User: A proline in a Pro-Ser-Asn-Pro loop of bacterial L-rhamnose mutarotase marks the site for this nanobody.

Target: MLRKAFVMSVFPDSHDEYQRRHNPIWPELAEVLKNHGAHHYSIFLDKQRNLLFGYVEVESEARWEAIAQTDVCQRWWKHMGDVMPSNPDNSPISDALDPVFYLD

Starting binder: EVQLVESGGRLVRTGGSLRLSCAASGSFSHIAELGWFRQAPGKEREVVALITRGGNRTWHADFVKGRFTISRDNAKNTVYLQMNSLKPEDTAVYYCAALDLRYFIDYWGQGTQVTVSS

Predicted starting complex, target first:
Amino acid sequence: MLRKAFVMSVFPDSHDEYQRRHNPIWPELAEVLKNHGAHHYSIFLDKQRNLLFGYVEVESEARWEAIAQTDVCQRWWKHMGDVMPSNPDNSPISDALDPVFYLD
Amino acid sequence: EVQLVESGGRLVRTGGSLRLSCAASGSFSHIAELGWFRQAPGKEREVVALITRGGNRTWHADFVKGRFTISRDNAKNTVYLQMNSLKPEDTAVYYCAALDLRYFIDYWGQGTQVTVSS
């Protein structure tokens, strides 16, 4: 399994709404994530800085990247666009984080 | 490194209009948003408006919605704040900022004073 971590942001007045939309996410989106080999997917919020820290374990980089091409993911991204900064293609603005420690 | 220089702050009457400019330079590879913040005397700095690095999304605080508009000229690397229907409570030092996702470091200009008289 590959471990991935990334940082995104949320608009200052949208913390609660971001959380509400993820609890739960759409059942269709959860299914797409699981079917593409995503596991242990967590998102943490820094309220002071409006930052979101994501962590996910993936079976394959290629299958993870394929999620972006699904209709469900594209609709989810558009749905989230009023609560967080996003790219012109509606994907969240994000940066990958480097792994620095792991303990089994 | 990011450098931000604000301009355009001045004294205006209640109901007046003003446009602030922020000239930005440097490396923006990890900058998610640029924006305007303000700080009135004795108050904490507060976010006014944000624009994504691509210019495709904006956000405005409720206390300025319908009155202020953030925009960006990517060719000139300049961010603007159009301020209409100004009120005395808009009096503050206005700061341009660039919000860095990866290093959790925000870059700030030196500020420009806006004063709204009765």

How are changes judged?

Model: Every structure and outcome here comes from computer prediction, and none from experiment. Each variant is compared with the template, the best design so far. Numbering is sequential along each chain, not by an antibody scheme.

User: What does N56Y do in CDR2?

Model: It ranks worse. Binder Asn56 hydrogen-bonds to the backbone of target Ser86 and Asn87 and rests against Pro88. Tyrosine keeps only the proline contact, so its ring probably cannot replace the small amide's bonds.

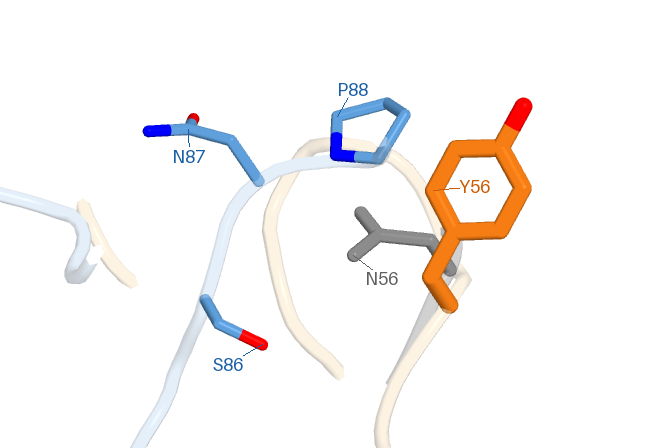
N56Y beside target Ser86, Asn87 and Pro88, with the old side chain gray, the new one orange and target residues blue. Only one of the repeated predictions is pictured each time, with dashes for its possible hydrogen bonds; the text goes by what most predictions agree on, which may be fewer bonds.

User: And E33A in CDR1?

Model: Predicted binding is weaker. Binder Glu33 lies against target Pro85, which alanine seems too short to reach. Binder Arg57 also loses its hydrogen bond to target Ser86.

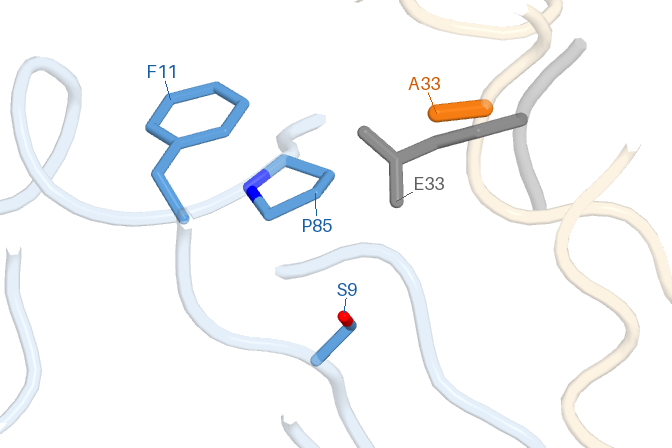
E33A near target Ser9, Phe11 and Pro85.

User: What about L99R in CDR3?

Model: It ranks better and becomes the template. Binder Leu99 has no lasting contact, whereas the longer arginine donates a hydrogen bond to the backbone of target Arg49. That apparently outweighs binder Phe104 losing its own bond to Arg49, and binder Glu33 loosening from target Pro85.

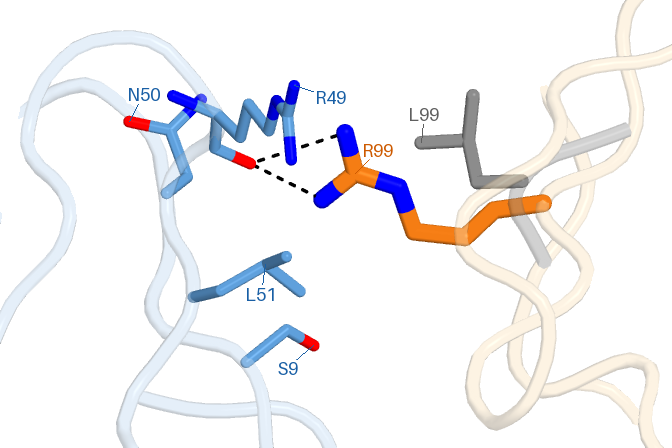
L99R near target Arg49, Asn50 and Leu51.

User: How does F104L, also in CDR3, fare?

Model: This variant is expected to be a stronger binder and is carried forward. Binder Phe104 meets target Val7, Leu51 and Phe53, a hydrophobic patch on the strands. Leucine keeps Val7 and Phe53, while binder Arg99 takes up Leu51 and binder Arg53 bonds to target Asn87. The smaller side chain may let its neighbors settle better.

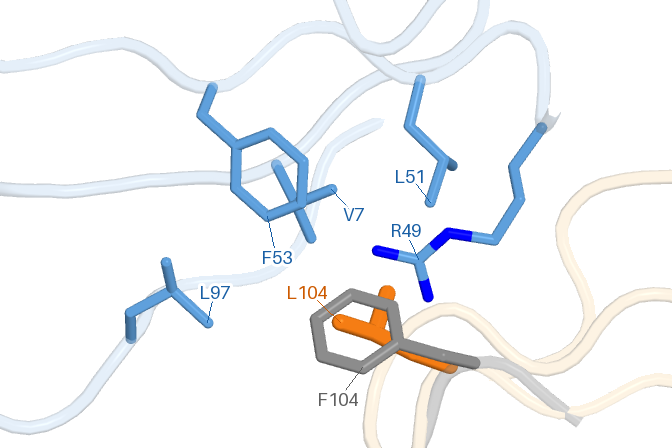
F104L against target Val7, Leu51 and Phe53.

User: What if N56Y and W59S in CDR2 come with L104F?

Model: Predicted binding is far weaker. The binder cannot be placed reliably, so its new contacts are unknown. The changes remove Asn56's amide, Leu104, and the Trp59 ring that covers target Phe11, Pro12 and Asp13 and bonds to Asp13. No single change can take the blame.

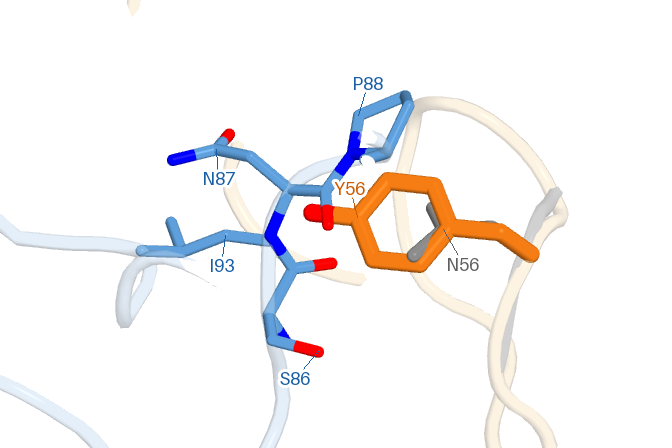
N56Y, with the variant laid onto the template's pose, near target Ser86, Asn87 and Pro88.

User: And S29F and E33Y in CDR1, with R102K in CDR3?

Model: Together they are superior by the score, and all three enter the template. Binder Tyr33 lies against target Ser9 and Pro85, which glutamate only grazes, and binder Lys102 meets target Asp95 more fully than arginine does. Position 29 has no stable contact either way, and binder Arg53 loses its bond to target Asn87. Fuller packing plausibly helps, but the credit cannot be divided.

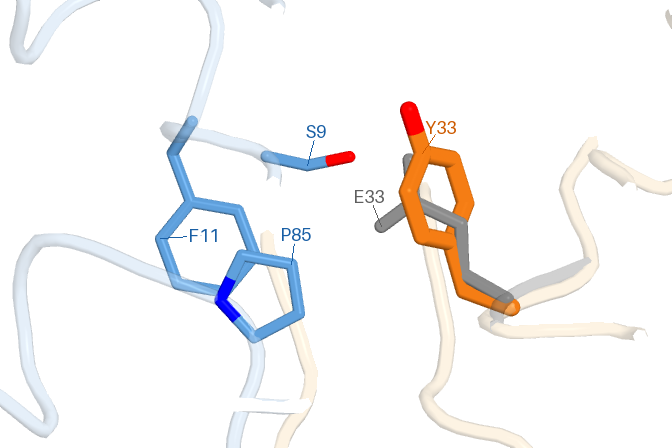
E33Y near target Ser9, Phe11 and Pro85.

User: What does N56Y alone do on this template?

Model: It ranks far worse. Tyrosine again touches target Pro88 but gives up the backbone bonds to Ser86 and Asn87. No other contact shifts, which points to those bonds as the cause.

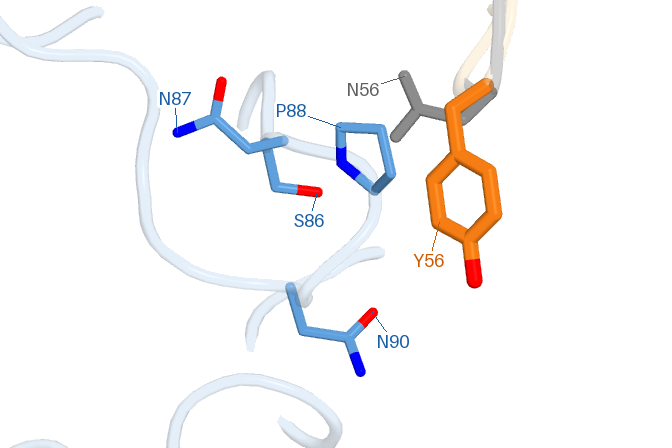
N56Y near target Ser86, Asn87, Pro88 and Asn90.

User: How about G54S in CDR2?

Model: Predicted binding is about the same, so the template keeps Gly54. Serine reaches target Pro88 where glycine has no stable contact, but this small addition brings no evident benefit.

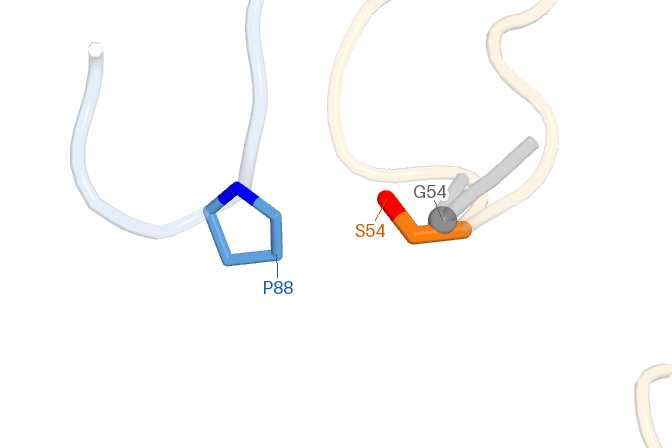
G54S beside target Pro88.

User: What of H30L, N56S and L101F, one in each CDR?

Model: The variant is expected to be a far weaker binder, and it has no dependable placement on the target. In the template, binder His30 only skims target Asp95, while binder Leu101 nestles against target Val7, Ile93 and Ser94. Phenylalanine might crowd that spot and serine might miss Asn56's bonds, but neither effect is isolated here.

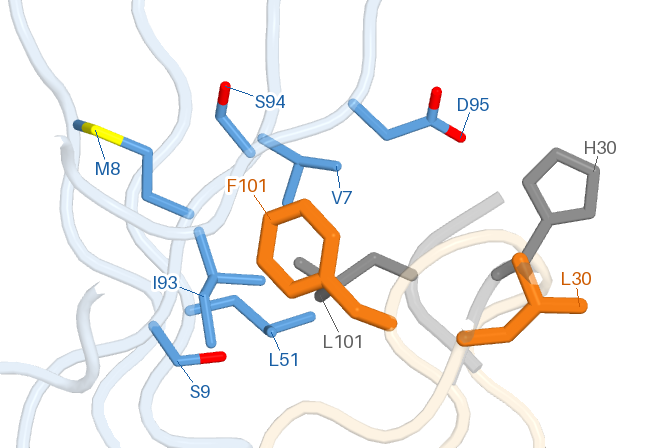
L101F and H30L near target Val7, Ile93, Ser94 and Asp95.

User: And R99T in CDR3?

Model: It is far inferior by the score. Threonine loses both the bond to the backbone of target Arg49 and the contact with Leu51, although binder Arg53 regains its bond to target Asn87. Since leucine also fails to engage here, the position probably needs length together with a hydrogen-bond donor.

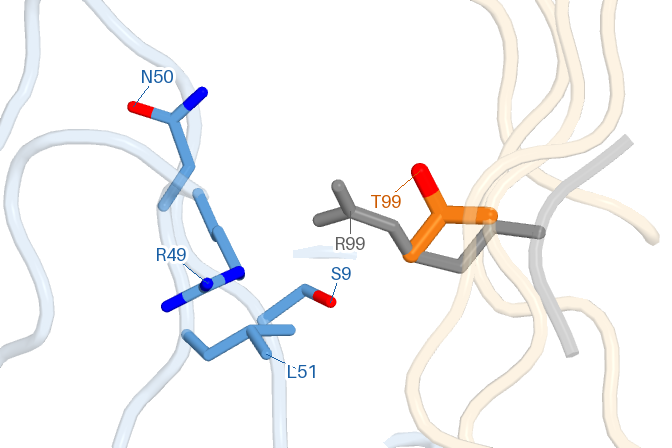
R99T near target Arg49, Asn50 and Leu51.

User: What happens with N56G, R57N and K102R?

Model: That combination ranks worse. Binder Gly56 lets go of the target loop. Binder Arg57, in CDR2, bonds to target Gly81, Ser86 and Asn90, whereas asparagine bonds only to the backbone of the first two. Binder Arg102 merely brushes target Asp95. Any of these losses could contribute.

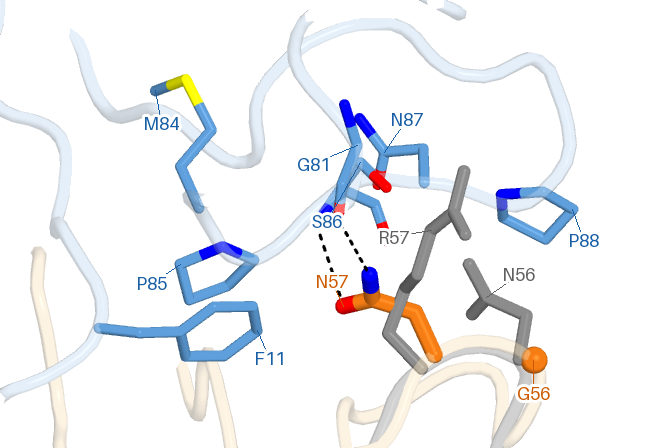
R57N and N56G near target Gly81, Ser86, Asn87 and Pro88.

User: And N56S by itself?

Model: Predicted binding is weaker. Serine keeps the contact with target Pro88 but not the backbone bonds to Ser86 and Asn87. Though polar, it is shorter than asparagine, and its hydroxyl apparently cannot stand in for an amide.

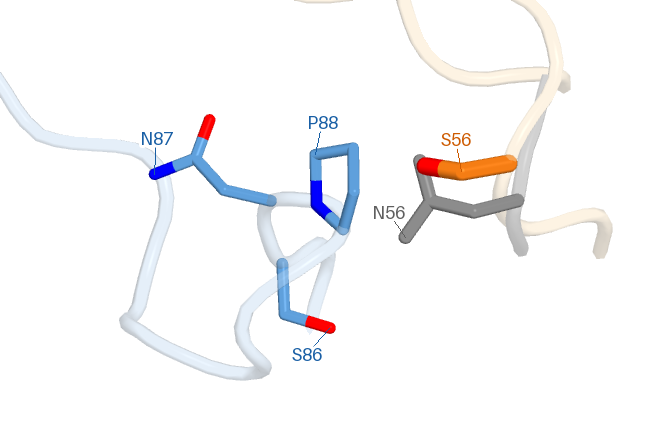
N56S beside target Ser86, Asn87 and Pro88.

User: What about L104F alone?

Model: The reversal is inferior by the score. Both side chains touch target Val7, Leu51 and Phe53, so the local contacts do not explain it. Elsewhere, binder Tyr33 parts from target Ser9 and binder Val47 from target Pro12, while binder Leu101 gains target Met8. The larger ring may shift how the nanobody sits.

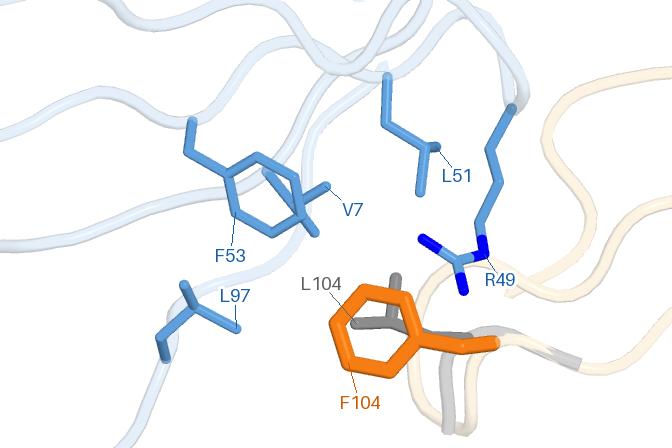
L104F against target Val7, Leu51 and Phe53.

User: How does R57Q do in CDR2?

Model: It ranks about level, and Arg57 stays. Glutamine drops the bond to target Asn90, but bonds to the backbone of Gly81, Met84 and Ser86 and leans on Phe11 and Pro85. One set of contacts seems to substitute for the other, suggesting that the positive charge is dispensable.

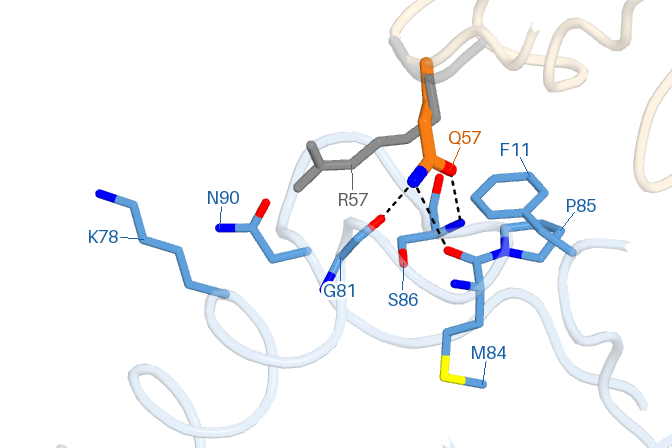
R57Q near target Phe11, Gly81, Met84, Pro85 and Ser86.

User: And A32V in CDR1?

Model: Predicted binding is essentially unchanged, so Ala32 remains. Alanine just grazes target Ile93, while valine sits against both Ile93 and Pro85. Binder Arg53 and Leu101 gain contacts with target Asn87 and Met8, respectively, but binder Tyr33 loses target Ser9, which may offset the gains.

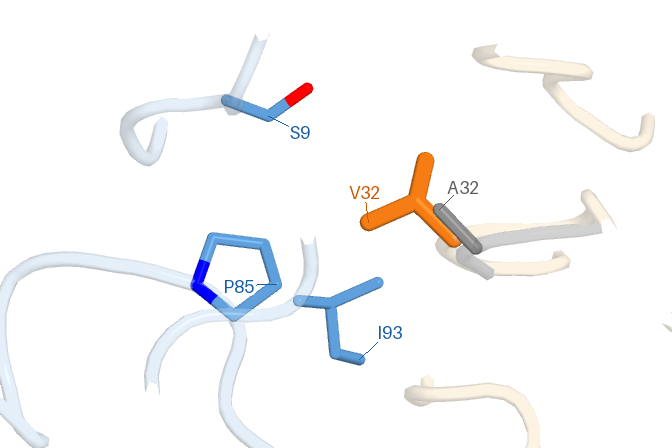
A32V near target Ser9, Pro85 and Ile93.

User: What does N56I do?

Model: It ranks far worse. Isoleucine touches target Pro88, but its hydrocarbon side chain cannot bond to the backbone of Ser86 and Asn87, the likely cost here as with tyrosine and serine. Binder Tyr33 also slips off target Ser9.

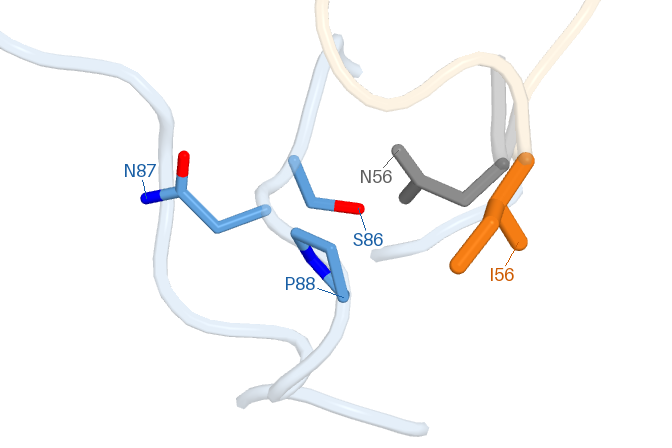
N56I beside target Ser86, Asn87 and Pro88.

User: Which design is best overall?

Model: The template carrying S29F, E33Y, L99R, R102K and F104L. It ranks far better than the start, and its interface is predicted with confidence.

Final binder: EVQLVESGGRLVRTGGSLRLSCAASGSFFHIAYLGWFRQAPGKEREVVALITRGGNRTWHADFVKGRFTISRDNAKNTVYLQMNSLKPEDTAVYYCAARDLKYLIDYWGQGTQVTVSS

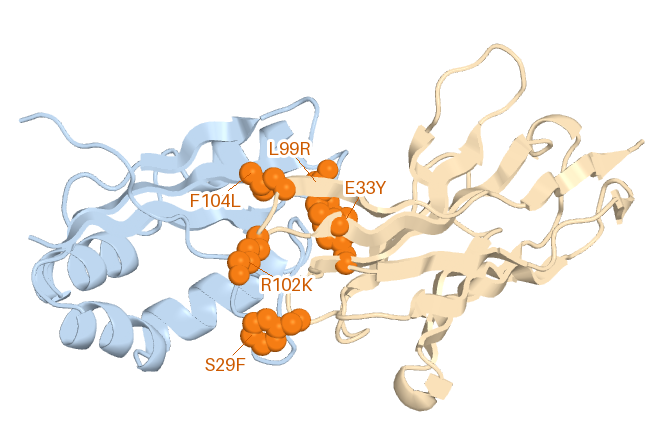
The final complex, with the target pale blue, the binder pale orange and side chains that differ from the start as orange spheres.

User: What does this target want from a binder?

Model: The predictions favor polar side chains that reach the target's backbone. Binder Asn56 serves target Ser86 and Asn87, binder Arg99 serves target Arg49, and either arginine or glutamine at binder position 57 serves target Gly81 and Ser86.

Around these bonds, they favor snug hydrophobic packing, with leucine at binder position 104 on target Val7, Leu51 and Phe53. The best design also sets binder Leu101 against target Val7 and Ile93, Trp59 over target Phe11 to Asp13, Tyr33 on target Pro85 and Lys102 by target Asp95, though these choices are tested only in combinations.

They disfavor tyrosine, serine or isoleucine at binder position 56, threonine or leucine at 99, alanine at 33 and phenylalanine at 104. Extra contact alone, as at 32 or 54, need not strengthen predicted binding.